# Mutating a minibinder against a Saccharopolyspora anti-anti-sigma factor

The target is an anti-anti-sigma factor from Saccharopolyspora. Its site spans helices and loops, combining exposed hydrophobic side chains with polar residues and several arginines.

Target sequence: MSATSTTFGLVPPQASPSGVQQAPDIPAPARGDRPQRRADHHGGALELRLDRPSSDTIVLAVHGEVDTSTVRRLRELLWHRLASCTGTVVLDLSAMTFVNTSGLHLLDQCQRRAEEHDISFRVVRDDQGLLLRLLDLADAHVRFLVHADLRSALSPR

Starting binder, 94 residues: MDKFVKNLLKLIALKIKNEEDEEIKEEYIQSGVFIIDQLEKGKSPKQLGELGYYMFGPQFKELLKKVDEENFDEKEFEEIYEKLVKELEKRRKQ

In silico complex, binder last:
């Protein structure tokens, strides 16, 4: 049924501590039957993969669109980890097909939370220039550790 | 205000008005505040259009055309716009 009716964890967006106090192994999200739910407005389904390449590093890989309707799921998966993971959280946007200003807001929230908890927040850009152009338009490119590929983002640098 | 930029802001305002999910509404509010900030910083209509594409994706031009045709209530738009300007002013003081 509707993703708006599922427990996407009202908690993190509504000011509770972490929206997903436990790791959200969220099944394929269900959304309402509004236009937001129709697959044709996505340009493809949002697919998320969470990996732990080491005990202090988490990678969230994103396929599809990062926009106003999908950013909630990304925040839910990242928010707890940006407070309870020691080390590094990598947001891998290399397979992202679209990003909007809600995505930029998400990145800023994640960066601030990472800084509060002494966690390295790193971002892997898409190879179409979508992220870099948005950051340039927003004069925000120095705000984030942006890497060209996952190997670089996992490097100790 | 340039008609294209005004229609972009109207599209955002319409999303704010119609959105029932408070978290998604806040994302649209952030988008509106961001666009007004960029407009005040001198971004051109072309640059703001590129940001509009980033906000709404490939359907952006189609959505703008529908907003232009829908005769969104000017008074309601102005009320939302004023709230966005006030929100921008608060953020600049932080």
């Amino acid at each position: 049924m509707s993703a708006t009716s599922t427990t996407f964890g009202l908690v993190p967006p509504q000011a509770s501590p972490s929206g997903v106090q436990q790791a959200p192994d969220i099944p394929a999200p269900a959304r309402g039957d509004r236009p937001q739910r129709r697959a044709d407005h996505h340009g493809g389904a949002l697919e998320l993969r969470l990996d732990r390449p080491s005990s202090d590093t988490i990678v969230l890989a994103v396929h599809g669109e990062v926009d106003t309707s999908t950013v909630r799921r990304l925040r839910e998966l990242l928010w707890h980890r940006l407070a309870s993971c020691t080390g590094t959280v990598v947001l891998d946007l290399s397979a992202m097909t679209f990003v909007n200003t809600s995505g930029l807001h998400l990145l800023d929230q994640c960066q601030r939370r990472a800084e509060e908890h002494d966690i390295s927040f790193r971002v892997v850009r898409d190879d179409q220039g979508l992220l870099l152009r948005l950051l340039d338009l927003a004069d925000a490119h120095v705000r984030f550790l942006v890497h060209a590929d996952l190997r670089s983002a996992l490097s100790p640098r | 205000m340039d008609k294209f930029v005004k229609n972009l802001l109207k599209l955002i305002a319409l999303k704010i008005k119609n959105e029932e999910d408070e978290e998604i509404k806040e994302e649209y509010i952030q988008s509106g505040v961001f666009i007004i900030d960029q407009l005040e910083k001198g971004k051109s209509p072309k640059q703001l259009g590129e940001l509009g594409y980033y906000m709404f994706g490939p359907q952006f031009k189609e959505l703008l055309k529908k907003v232009d045709e829908e005769n969104f209530d000017e008074k309601e738009f102005e009320e939302i716009y004023e709230k966005l300007v006030k929100e921008l002013e608060k953020r600049r003081k932080q």

The starting binder uses mainly its second and third helices to meet target Val99, Leu104, Leu134 and Leu137, while its acidic residues pair with target Arg72, Arg75 and Arg133. All structures and binding outcomes here are computed, with no affinity measurements behind them. Each design is made from, and compared with, the best so far, called the incumbent.

## Phe34 to Arg

Mutating binder Phe34 to Arg is predicted to diminish binding greatly. In the incumbent, this helix 2 ring rests against target Thr101, Leu104 and Ala138. The variant cannot be placed reliably, but a charged group probably suits this largely nonpolar patch poorly. Phe34 stays.

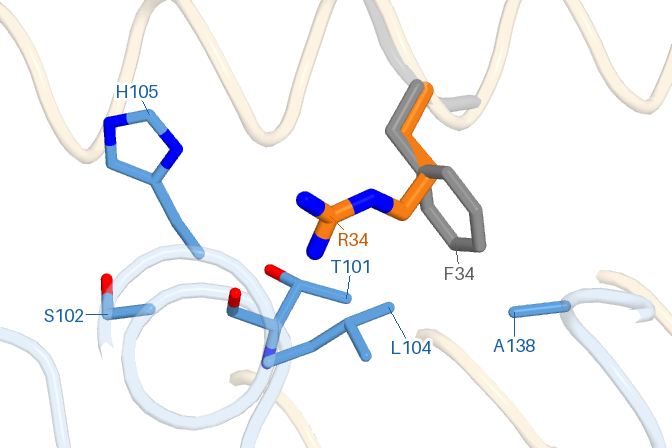
Binder Phe34 to Arg, with the old side chain gray, the new one orange, and target residues including Thr101, Leu104 and Ala138 blue. In every panel, a dashed line is a polar contact in that particular model; the text counts only contacts that most of the models share.

## Glu20 to Arg and Glu23 to Arg

Together, binder Glu20 to Arg and Glu23 to Arg are predicted to diminish binding. Glu20, in a loop, has no lasting target contact, whereas Glu23 in helix 2 forms salt bridges with target Arg72 and Arg75. Charge repulsion is a plausible cause, although the variant's pose is uncertain and neither mutation is isolated. Both are dropped.

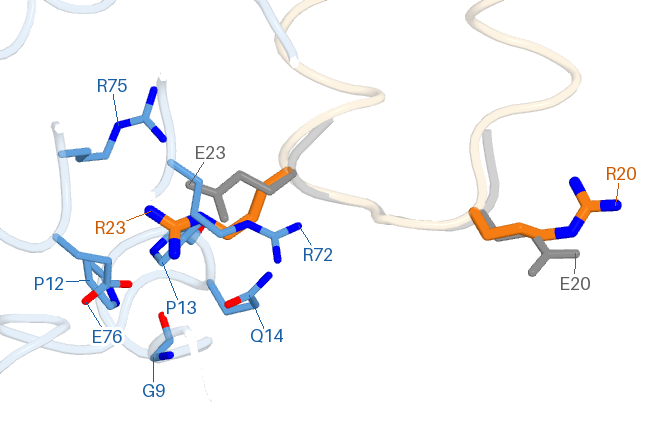
Binder Glu20 to Arg and Glu23 to Arg, with target residues including Arg72, Arg75 and Glu76.

## Gln30 to Glu and Met55 to Phe

Predicted binding diminishes with binder Gln30 to Glu and Met55 to Phe, so the incumbent stands. Gln30 in helix 2 lies against target His105, and Met55 in helix 3 against target Thr101. No dependable pose emerges to show whether the added charge, the rigid ring or both are responsible.

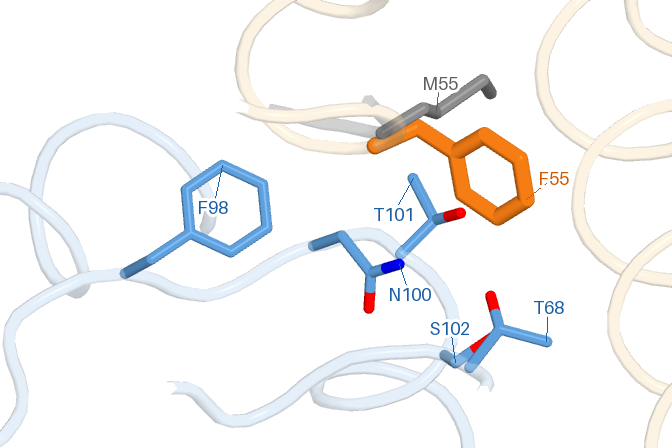
Binder Met55 to Phe, near target Phe98, Asn100 and Thr101.

## Tyr54 to Phe and Gln59 to Asn

Combining binder Tyr54 to Phe with Gln59 to Asn is predicted to boost binding. The pose shifts, and the helix 3 ring keeps its contacts with target Val99, Arg133, Leu134 and Leu137 while leaving Asn100. Binder position 59, in helix 4, makes no persistent contact before or after. Losing the hydroxyl may suit the ring's mostly hydrophobic surroundings, but credit cannot be divided. Both mutations enter the incumbent.

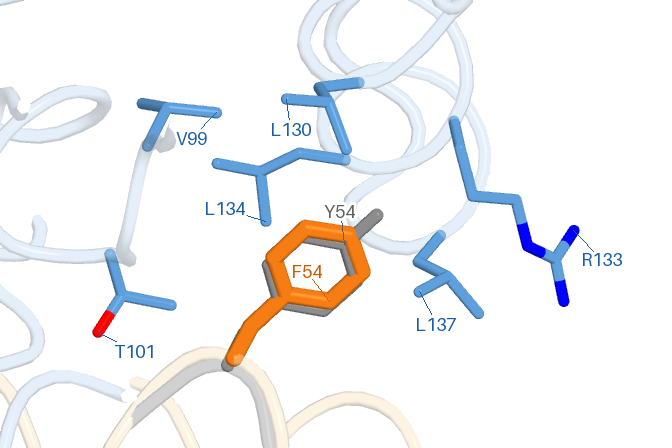
Binder Tyr54 to Phe, among target Val99, Arg133, Leu134 and Leu137.

## Glu27 to Asp and Ser31 to Thr

Binder Glu27 to Asp with Ser31 to Thr, both in helix 2, is predicted to diminish binding. Glu27 touches target Thr68, pairs with Arg75 and hydrogen-bonds to Ser102; in a shifted pose, the shorter Asp keeps only Ser102. Binder Ser31 grazes target Thr101, whereas its replacement hydrogen-bonds to Thr101 and His105. These new bonds may not repay the lost salt bridge. Neither mutation is kept.

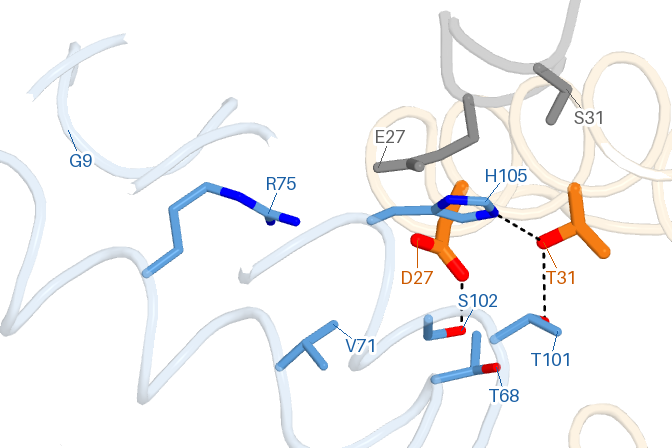
Binder Glu27 to Asp and Ser31 to Thr, with target Thr68, Arg75, Thr101, Ser102 and His105.

## Phe34 to Lys and Phe56 to His

With binder Phe34 to Lys and Phe56 to His, predicted binding diminishes sharply, and the pair is discarded. Phe34 contacts target Leu104 and Ala138, while binder Phe56 in helix 3 has no regular target partner. The new pose is unresolved, but the result echoes the arginine substitution, suggesting that this patch disfavors positive charge.

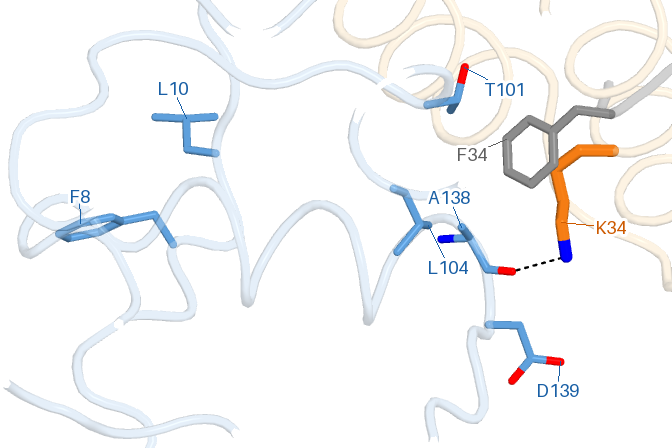
Binder Phe34 to Lys, near target Leu104, Ala138 and Asp139.

## Glu22 to Pro

Binder Glu22 to Pro is predicted to leave binding essentially unchanged. The pose shifts, but neither side chain engages the target consistently. The position begins helix 2, where proline is generally tolerated better than in mid-helix. The incumbent is retained.

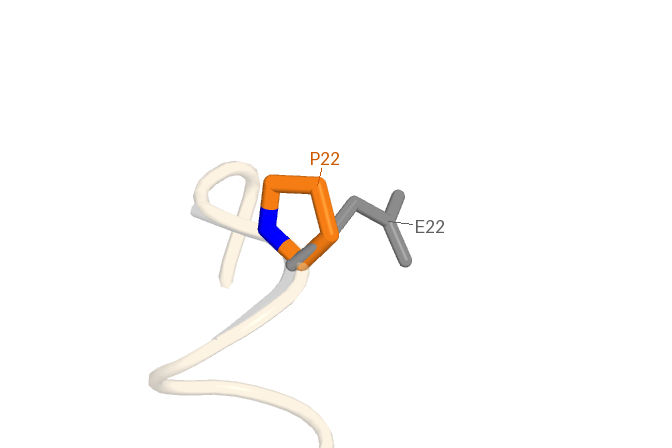
Binder Glu22 to Pro, with no target residue close enough to draw.

## Glu23 to Trp and Phe54 to Glu

Pairing binder Glu23 to Trp with Phe54 to Glu is predicted to diminish binding greatly. Tryptophan cannot reproduce the salt bridge to target Arg72, and glutamate puts charge where the ring meets target Val99, Leu134 and Leu137. Either could explain the loss, though the variant has no trustworthy pose. Neither carries forward.

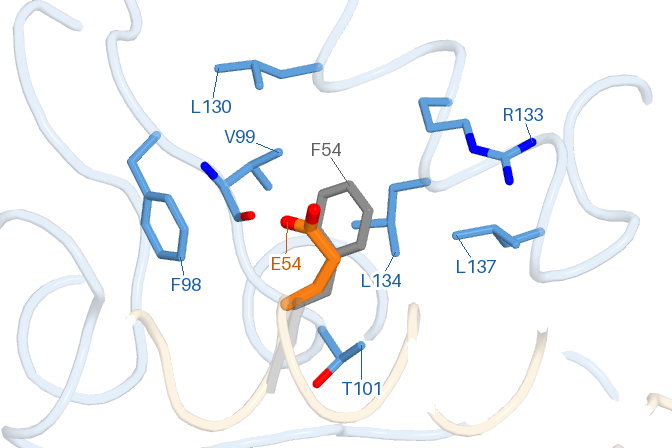
Binder Phe54 to Glu, among target Val99, Arg133, Leu134 and Leu137.

## Glu22 to Pro and Gln30 to Ile

Binder Glu22 to Pro plus Gln30 to Ile is predicted to boost binding, and this design becomes the incumbent. In a shifted pose, Pro22 still lacks a stable contact, and Ile30 lies against target His105 as glutamine did. Because proline alone is neutral, isoleucine is the likelier contributor, perhaps by offering the histidine ring a more hydrophobic surface.

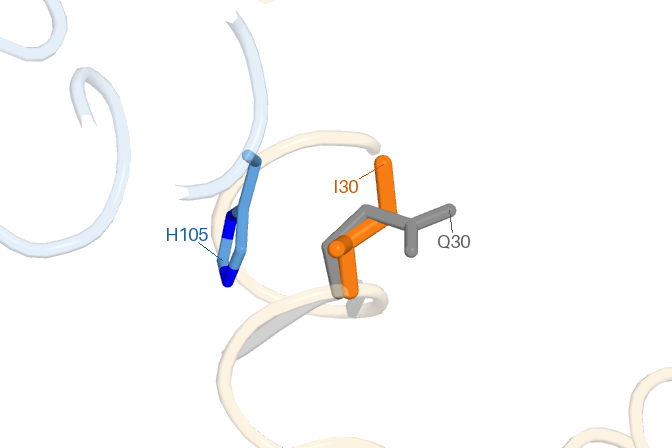
Binder Gln30 to Ile, beside target His105.

## Phe56 to Tyr and Lys61 to Met

Predicted binding holds about level after binder Phe56 to Tyr and Lys61 to Met. Neither ring at position 56 keeps contact with the target. The pose shifts, and binder Met61 in helix 4 newly brushes target Thr7 and Leu10, apparently too lightly to matter. The pair is not adopted.

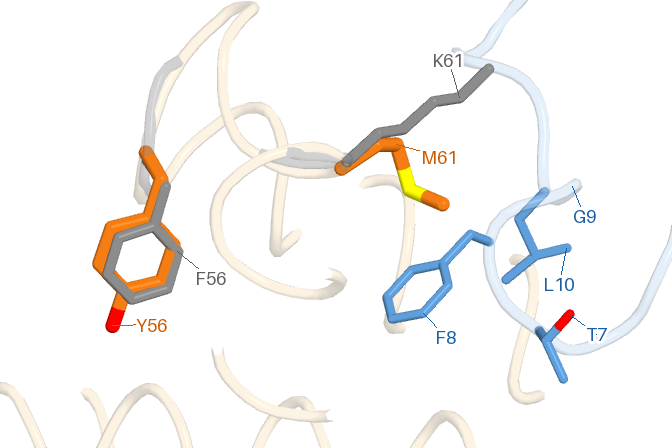
Binder Phe56 to Tyr and Lys61 to Met, with target Thr7, Phe8, Gly9 and Leu10.

## Glu50 to Trp and Leu51 to Trp

Binder Glu50 to Trp and Leu51 to Trp are predicted to diminish binding severely. Both original helix 3 residues contact target Leu137, and the glutamate also pairs with target Arg133. With no reliable placement of the variant, crowding and the lost charge remain possible explanations. The incumbent stands.

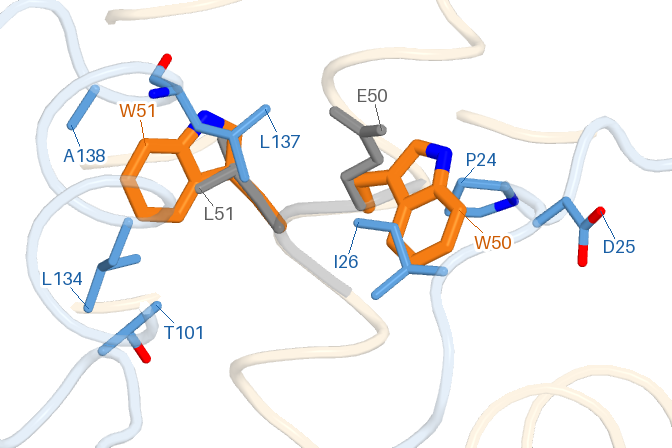
Binder Glu50 to Trp and Leu51 to Trp, near target Pro24, Leu134 and Leu137.

## Lys15 to Tyr

Mutating binder Lys15 to Tyr is predicted to boost binding greatly. The helix 1 lysine has no sustained target contact, whereas tyrosine settles against Pro29 in a target loop. Aromatic rings often pack favorably with proline, which may explain part of the gain. The binder also adopts a different pose, so the benefit may extend beyond this contact. Tyr15 joins the incumbent.

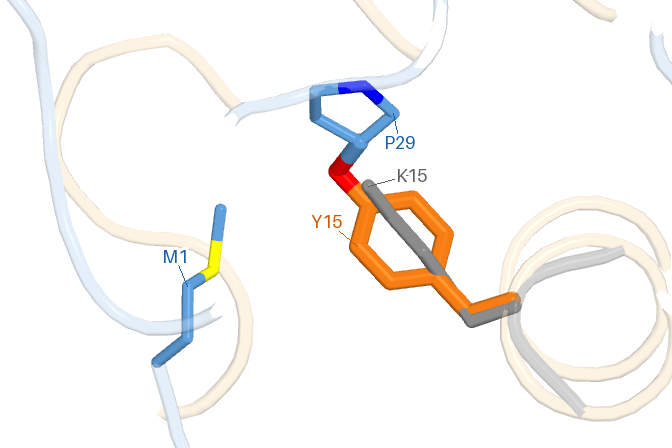
Binder Lys15 to Tyr, with target Met1 and Pro29.

## Gln38 to Gly and Glu50 to Asp

Binder Gln38 to Gly with Glu50 to Asp strongly diminishes predicted binding and is set aside. In a different pose, Asp50 preserves the salt bridge to target Arg133 and the contact with Leu137. Glycine loses the glutamine's faint contacts with target Leu137, Ala138 and Asp139. These small changes do not explain so large a loss; glycine may destabilize helix 2, or the shorter acid may strain the fit.

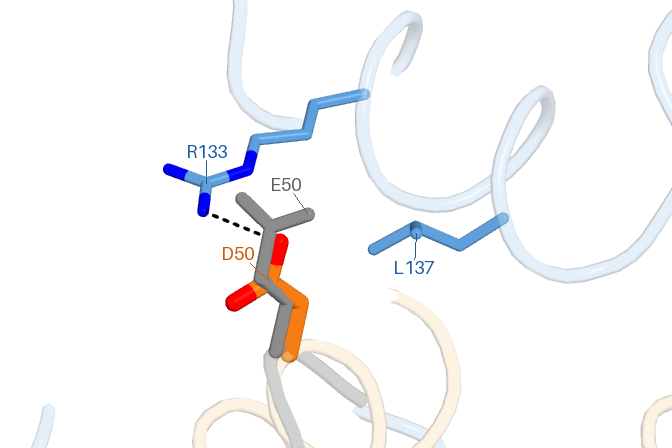
Binder Glu50 to Asp, beside target Arg133 and Leu137.

## Met55 to Ile and Lys90 to Glu

The design carrying binder Met55 to Ile and Lys90 to Glu is predicted to diminish binding greatly. Met55 skims target Asn100 and Thr101; in a different pose, isoleucine contacts Thr101 and makes a backbone hydrogen bond with Asn100. Binder position 90, in helix 5, has no settled contact either way. The contacts do not account for the loss, and both mutations are dropped.

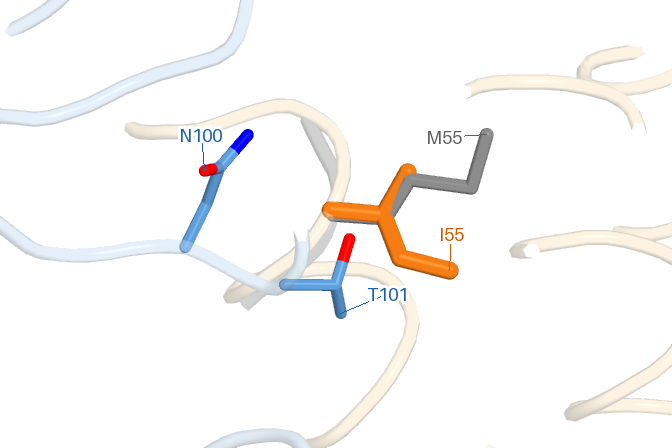
Binder Met55 to Ile, beside target Asn100 and Thr101.

## Met55 to Ile and Lys83 to Glu

With binder Met55 to Ile and Lys83 to Glu, predicted binding again diminishes greatly, leaving the incumbent in place. The pose differs, the backbone hydrogen bond to target Asn100 recurs, and binder position 83 in helix 5 remains without a steady partner. The shared isoleucine is the likelier cause, perhaps because its branched side chain fits the helix less well. However, both designs also reverse a charge in helix 5.

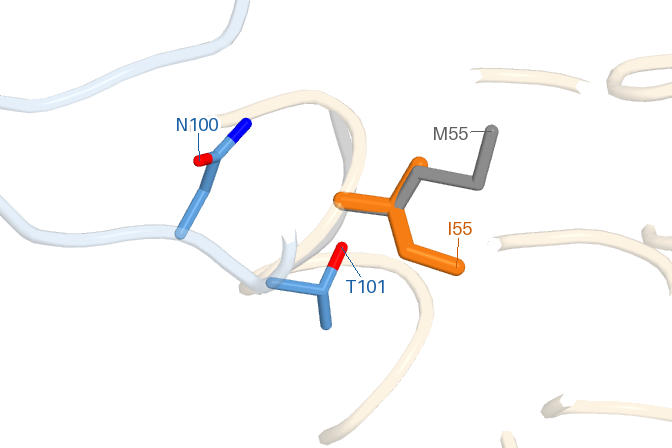
Binder Met55 to Ile, with target Asn100 and Thr101.

## The best design and what the target favors

The best design carries Lys15 to Tyr, Glu22 to Pro, Gln30 to Ile, Tyr54 to Phe and Gln59 to Asn. Together they are predicted to boost binding greatly over the start, with a confidently modelled interface.

Final sequence: MDKFVKNLLKLIALYIKNEEDPEIKEEYIISGVFIIDQLEKGKSPKQLGELGYFMFGPNFKELLKKVDEENFDEKEFEEIYEKLVKELEKRRKQ

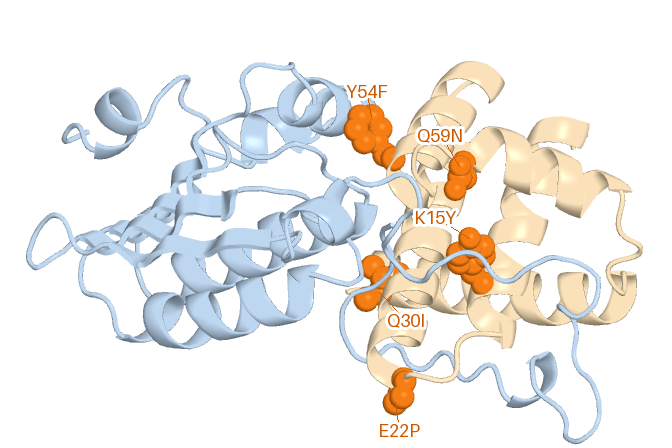
The whole final complex, with the target pale blue, the binder pale orange and side chains that differ from the start as orange spheres.

The predictions favor a hydrophobic center, with binder Phe34 against target Leu104 and Ala138, binder Phe54 against target Val99, Leu134 and Leu137, and binder Leu51 against target Leu137. They also favor an aromatic ring at binder position 15 for target Pro29, the clearest individual gain, and probably a nonpolar side chain at binder position 30 for target His105.

Around this center, the preferred design matches charges: binder Glu23, Glu27 and Glu50 pair with target Arg72, Arg75 and Arg133, respectively, and binder Lys43 with target Asp139.

The predictions argue most directly against positive charge at binder position 34. With less certainty, because the mutations come in pairs, they discourage charge at binder position 54, shortening or replacing the interface glutamates, tryptophans at 50 and 51, glycine at 38, and exchanging the flexible Met55 for isoleucine or phenylalanine.